Mutating a nanobody against a HicA family protein

The target was a HicA family toxin-antitoxin system protein from Streptococcaceae.

Target sequence: MGKEKELQKIKDNPKSVTPERLESLCKKYGFMWKQGTNHSITSHALLEESYPIPRHKPIKPVYVKKVIKMIEKVIELEEGLSDER

Starting nanobody, numbered sequentially along the chain: DVQLVESGGGLVQPGGSLRLSCAASGRTRGTIAMGWFRQAPGKEREFVVAITVVRTFPDAVSLEGRFTISRDNAKNTVYLQINSLRPEDTAVYYCASTSTGNADLLYRPDSYDYWGQGTLVTVSS

All structures and outcomes here were computed, not measured in an experiment.

Trial 1. Asn102→Phe changed a binder CDR3 residue that made a backbone hydrogen bond with target Gly30 and rested against target Met32. The variant was predicted to fall far short of the starting design, which remained the current lead. It could not be placed reliably on the target, so its contacts were unknown. A bulky ring may have fitted poorly where the two backbones met.

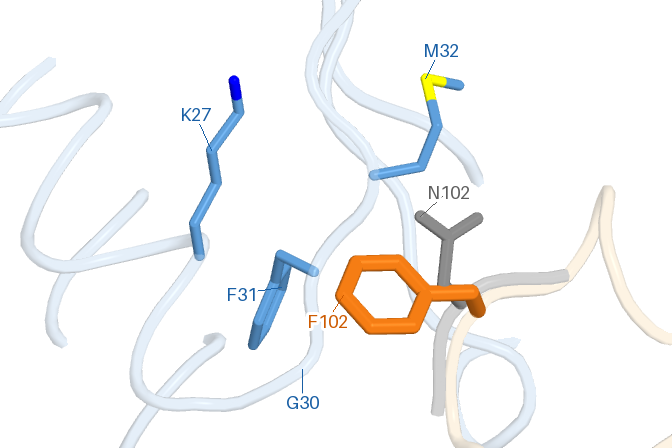
Asn102→Phe, with the old side chain in gray, the new one in orange, and target Lys27, Gly30, Phe31 and Met32 in blue. Only one of the repeated predictions is pictured each time, with dashes for its possible hydrogen bonds; a bond that most other predictions lack is treated as absent in the text.

Trial 2. Thr52→Ser + Gly101→Leu + Ala103→Ser altered three binder residues around target Ala45. Thr52 in CDR2 lay against it and hydrogen bonded to its backbone, Gly101 bonded to it backbone to backbone, and Ala103 grazed it. The variant was expected to bind much more weakly than the current lead and was dropped. No dependable complex emerged. Disturbed bonding to Ala45 was a plausible cause, though no single mutation could be blamed.

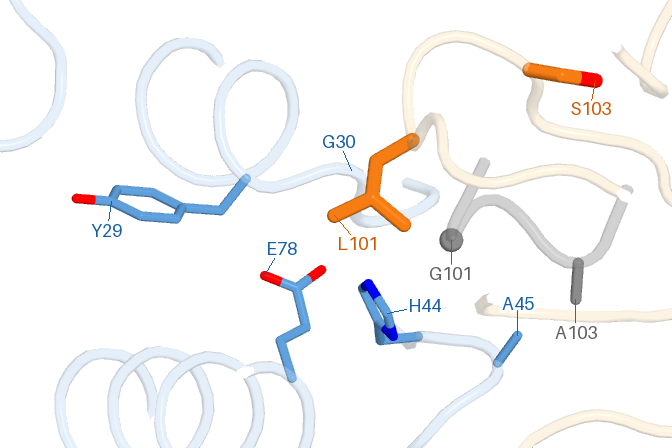
Gly101→Leu + Ala103→Ser overlaid on the earlier pose, near target Gly30, His44, Ala45 and Glu78.

Trial 3. In Thr31→Leu + Asn102→Tyr + Asp104→Gln, the original threonine brushed target Leu81, the asparagine met target Gly30 and Met32, and the aspartate formed a salt bridge with target Lys34. This binder badly underperformed the current lead in the prediction and was set aside. Its position on the target was uncertain. Neutral glutamine cannot keep a salt bridge, and another aromatic ring at 102 may have added to the cost.

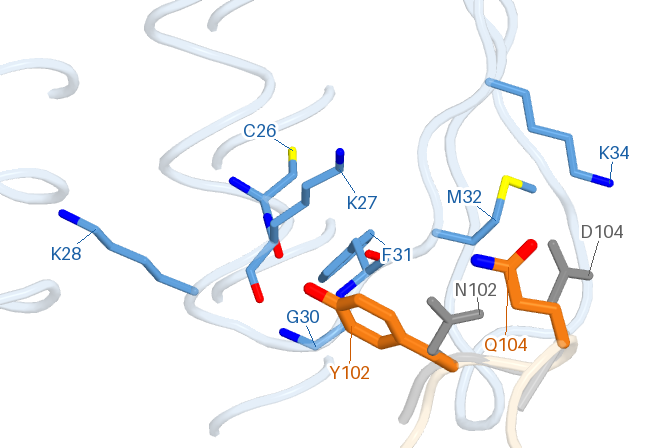
Asn102→Tyr + Asp104→Gln overlaid on the earlier pose, near target Gly30, Phe31, Met32 and Lys34.

Trial 4. Gly101→Tyr put a large ring on the binder residue whose backbone bonded to target Ala45. Its computed standing was far below the current lead, which stayed in place. There was no trustworthy structure to inspect. Glycine lets a loop approach another chain closely, and tyrosine may have prevented that approach without offering a useful contact in exchange.

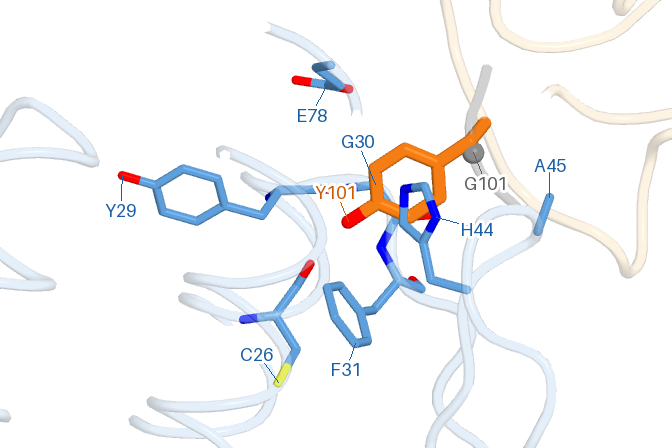
Gly101→Tyr overlaid on the earlier pose, among target Tyr29, Phe31, His44, Ala45 and Glu78.

Trial 5. Gly101→Leu, this time alone, placed an aliphatic side chain at the same backbone contact with target Ala45. According to the model, it likely diminished binding greatly, and it was not kept. The new contacts could not be established, but this mutation was evidently enough to produce a loss like that in trial 2 without either serine.

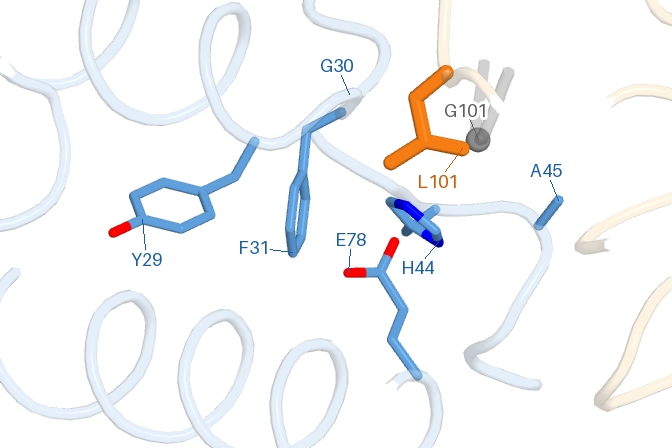
Gly101→Leu overlaid on the earlier pose, among target Tyr29, Gly30, His44, Ala45 and Glu78.

Trial 6. Arg55→Ser + Gly101→Asn + Ala103→Ile shortened a CDR2 arginine that skimmed target His44, Ala45, Leu47 and Glu48, and enlarged two CDR3 residues beside target Ala45. The prediction was a much worse binder, leaving the current lead unchanged. No clear binding arrangement was found. A polar residue at 101 did not suffice in this combination, although its effect could not be separated from the other two.

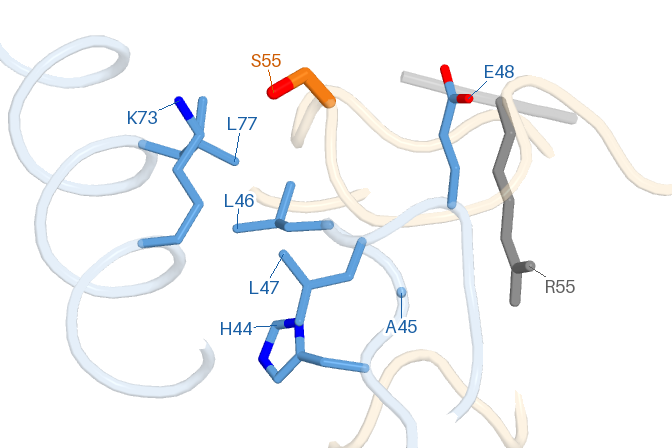
Arg55→Ser overlaid on the earlier pose, beside target His44, Ala45, Leu46, Leu47 and Glu48.

Trial 7. Gly101→Arg introduced a long, positively charged side chain where the binder backbone met target Ala45. Once assessed, the variant was predicted to trail the current lead by a wide margin and was discarded. It had no convincing placement. Target Glu78 lay nearby as a possible charge partner, but arginine may have been too long to make use of it.

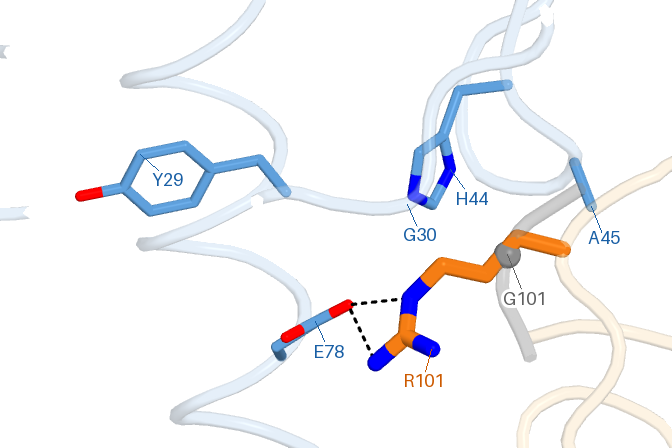
Gly101→Arg with target Tyr29, Gly30, His44, Ala45 and Glu78.

Trial 8. Arg29→Glu + Gly30→Asp + Leu106→Phe changed CDR1 and CDR3. Binder Arg29 leaned on target Ser82, binder Gly30 had no lasting contact, and binder Leu106 only just reached target Ala45. Much weaker binding was expected than for the current lead, so none was adopted. No reliable contacts were available to explain this. The swing toward negative charge, the loss of a flexible glycine or the larger residue at 106 could each have contributed.

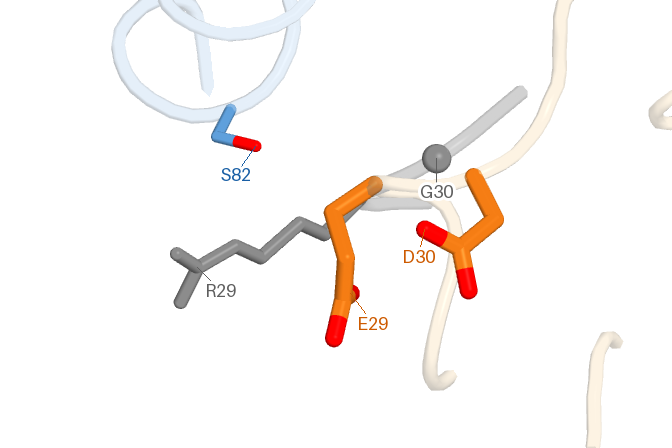
Binder Arg29→Glu + Gly30→Asp with target Ser82.

Trial 9. Arg55→Lys + Gly101→Ala + Asn102→Arg involved the binder's light CDR2 contacts around target Leu47 and its CDR3 backbone bonds to target Ala45 and Gly30. As modelled, this binder fell well behind the current lead and was dropped. Its docking was unresolved. The first two mutations were chemically modest, but changing 101 and 102 together may have reshaped the stretch of loop that made both bonds.

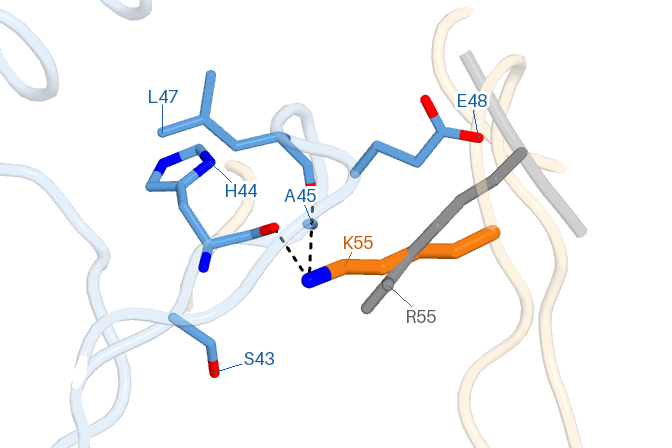
Arg55→Lys with target Ser43, His44, Ala45, Leu47 and Glu48.

Trial 10. Ile32→Ser + Val54→Thr + Ala103→Gly replaced a CDR1 isoleucine lying against target Leu46 and Glu78, a CDR2 valine also against Leu46, and the alanine grazing target Ala45. The set's predicted standing was far beneath the current lead, and it went no further. No credible complex was obtained. Making both partners of Leu46 polar could have weakened a hydrophobic patch, while glycine may have loosened CDR3.

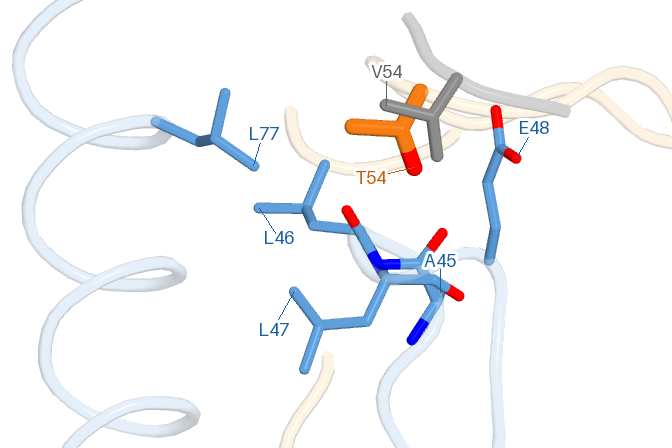
Val54→Thr overlaid on the earlier pose, near target Ala45, Leu46, Leu47, Glu48 and Leu77.

Trial 11. Ile32→Gly + Gly101→Val + Ala103→Gly removed the binder side chain touching target Leu46 and Glu78 and altered two residues next to target Ala45. The model indicated that binding likely dropped sharply, so the current lead stood. The variant's interface could not be defined. Lost packing at 32, a nonpolar branch at 101 and extra flexibility at 103 were all possible causes.

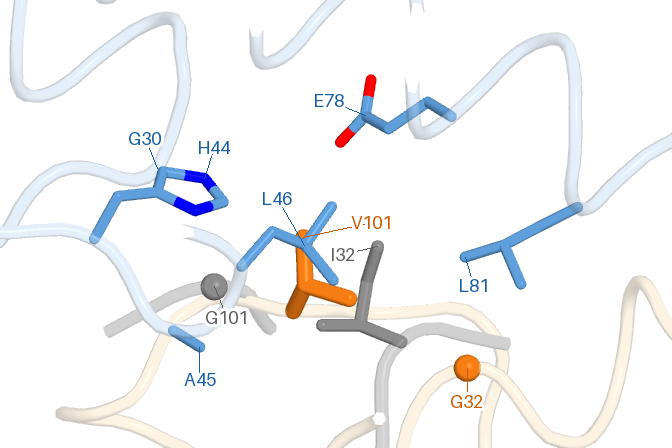
Gly101→Val + Ile32→Gly with target His44, Ala45, Leu46, Glu78 and Leu81.

Trial 12. Asn102→Trp + Asp104→Gln + Leu106→Phe changed the CDR3 residues that respectively met target Gly30 and Met32, paired with target Lys34, and brushed target Ala45. The computed result was a far poorer binder than the current lead, and it was not retained. No settled orientation emerged. As in trials 1 and 3, an aromatic residue at 102 may have been hard to accommodate, though only trial 1 tested that alone.

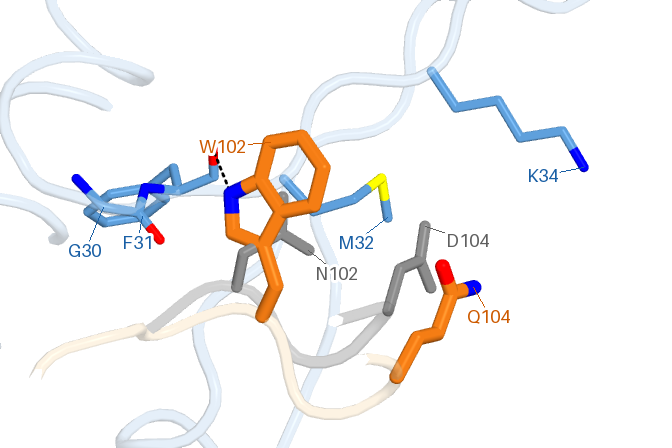
Asn102→Trp + Asp104→Gln with target Gly30, Phe31, Met32 and Lys34.

Trial 13. Ile32→Tyr enlarged the CDR1 side chain that sat against target Leu46 and Glu78. On assessment, the binder was predicted to underperform the current lead severely, and isoleucine stayed. Tyrosine's contacts could not be assigned. A compact hydrophobic residue seemed to suit this position, which also agreed with the serine and glycine variants, although those carried other mutations.

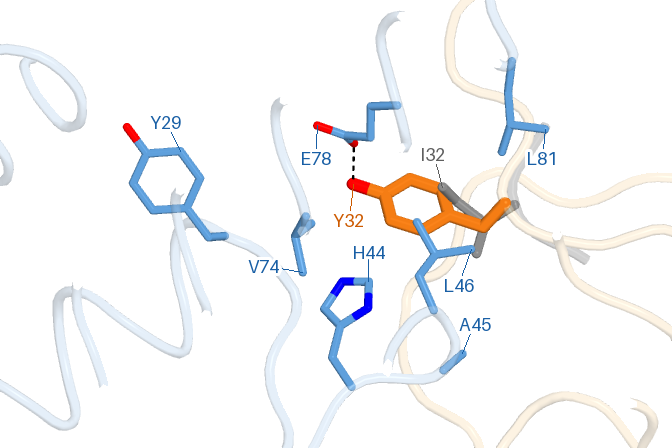
Ile32→Tyr with target His44, Leu46, Val74, Glu78 and Leu81.

Trial 14. Val53→Pro + Gly101→Ala + Asn102→Ala replaced a CDR2 valine resting on target Leu81 and the CDR3 residues bonded to the backbones of target Ala45 and Gly30. The variant was expected to show far weaker binding than the current lead and was rejected. Its fit to the target remained undetermined. Proline may have distorted CDR2, or the alanines may have changed the preferred shape of CDR3.

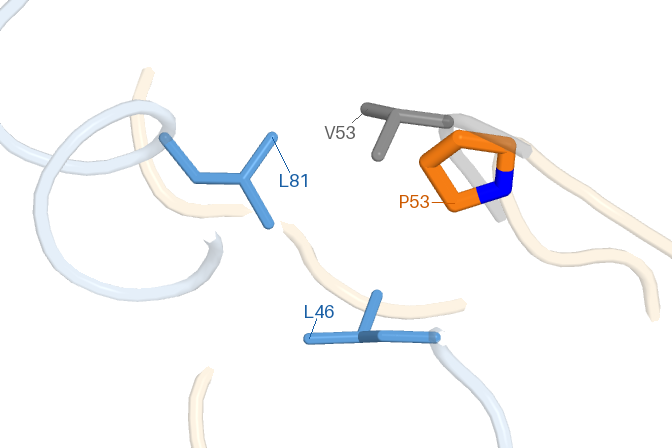
Val53→Pro with target Leu46 and Leu81.

Trial 15. Val53→Leu + Gly101→Thr + Ala103→Met enlarged the valine on target Leu81, the glycine bonded to target Ala45, and the alanine grazing that same residue. This binder was predicted to outbind the current lead by a large margin and took its place.

The nanobody shifted on the target. Binder Thr101 made a backbone hydrogen bond to target His44, lay against Leu46 and hydrogen bonded to Glu78. Binder Met103 bonded backbone to backbone with target Gly30 and nestled against Met32, Ser43 and His44, whereas binder Leu53 hardly reached target Leu81. Elsewhere, binder Val54 gained contact with target Leu47, and binder Arg55 settled against target Ala45 and hydrogen bonded to Ser50. In exchange, binder Arg29 left target Ser82, and binder Ile32 left target Leu46 and Glu78.

Threonine offers a methyl group and a hydroxyl in little space, which may have suited a site between a leucine and a glutamate. None of the other replacements at 101 had that combination. Flexible methionine could also cover surface beyond alanine's reach. Still, the three mutations arrived together, so none could be credited alone.

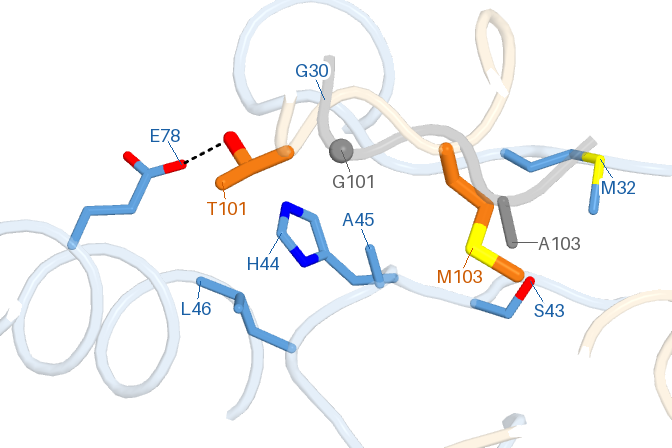
Gly101→Thr + Ala103→Met with target Gly30, Met32, Ser43, His44, Ala45, Leu46 and Glu78.

Trial 16. Phe57→Ile replaced a CDR2 ring that had touched target Ala45 in the starting design and now lay against target Met32. From what the model showed, the mutation likely enhanced binding, and the variant became the current lead. Ile57 made no persistent contact with the target, so its contacts did not explain the gain. Removing the ring may have left more room for CDR3 around Met32.

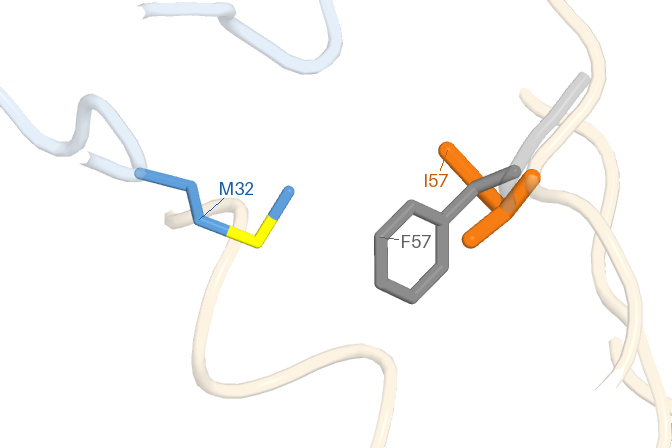
Phe57→Ile with target Met32.

Trial 17. Val54→Ile + Asp104→Asn + Tyr107→Arg changed the CDR2 valine lying along target Leu46, Leu47 and Glu48, plus two CDR3 residues that now both rested on target Met32. The prediction was a much worse binder than the current lead, and the set was not carried forward. The complex was too uncertain to interpret. Arginine may have been a poorer partner for methionine than an aromatic ring, but extra bulk at 54 or the lost charge at 104 could also have mattered.

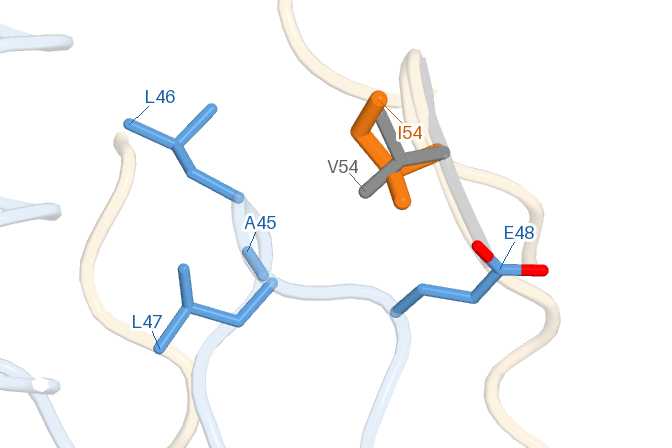
Val54→Ile with target Ala45, Leu46, Leu47 and Glu48.

The best design overall came from trial 16 and carried Val53→Leu + Phe57→Ile + Gly101→Thr + Ala103→Met. It was predicted to bind far better than the starting nanobody, and its interface was modelled with confidence.

Final sequence: DVQLVESGGGLVQPGGSLRLSCAASGRTRGTIAMGWFRQAPGKEREFVVAITLVRTIPDAVSLEGRFTISRDNAKNTVYLQINSLRPEDTAVYYCASTSTTNMDLLYRPDSYDYWGQGTLVTVSS

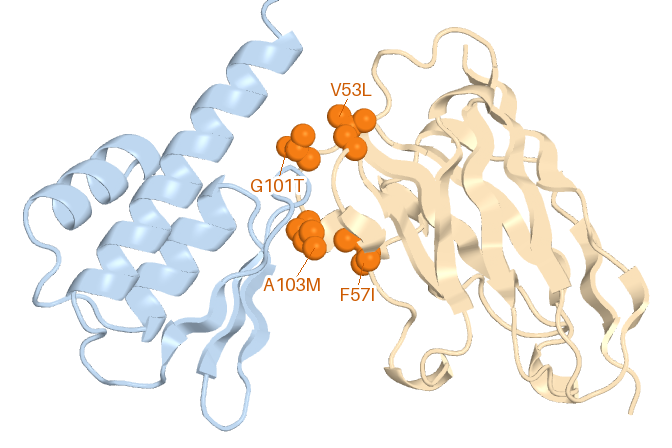
The final complex, with the target in pale blue, the binder in pale orange and the side chains that differ from the start as orange spheres.

The predictions favored a binder that gripped two stretches of the target, Gly30 to Met32 and His44 to Ser50, through backbone hydrogen bonds backed by nonpolar packing. In CDR3, they favored a small hydroxyl-bearing threonine at 101, facing target His44, Leu46 and Glu78, together with a flexible hydrophobic methionine at 103, spanning target Gly30, Met32, His44 and Ala45. That pair was tested only alongside binder Leu53. Binder Asn102 lay on target Gly30, while binder Asp104 and Tyr107 flanked target Met32.

In CDR2, the preferred design kept Thr52 bonded to the backbone of target Ala45, compact Val54 along target Leu46 to Glu48, and long, polar Arg55 bonded to target Ser50 and the Leu47 backbone. Isoleucine was favored over phenylalanine at 57. In CDR1, aliphatic Ile32 ended up against target Leu81.

The clearest things to avoid, each predicted to be very costly alone in the starting design, were tyrosine, leucine or arginine at binder position 101, phenylalanine at 102 and tyrosine at 32. The predictions also disfavored combinations that shrank binder Ile32, altered Val54, neutralized Asp104 or replaced Tyr107, although those effects were never isolated.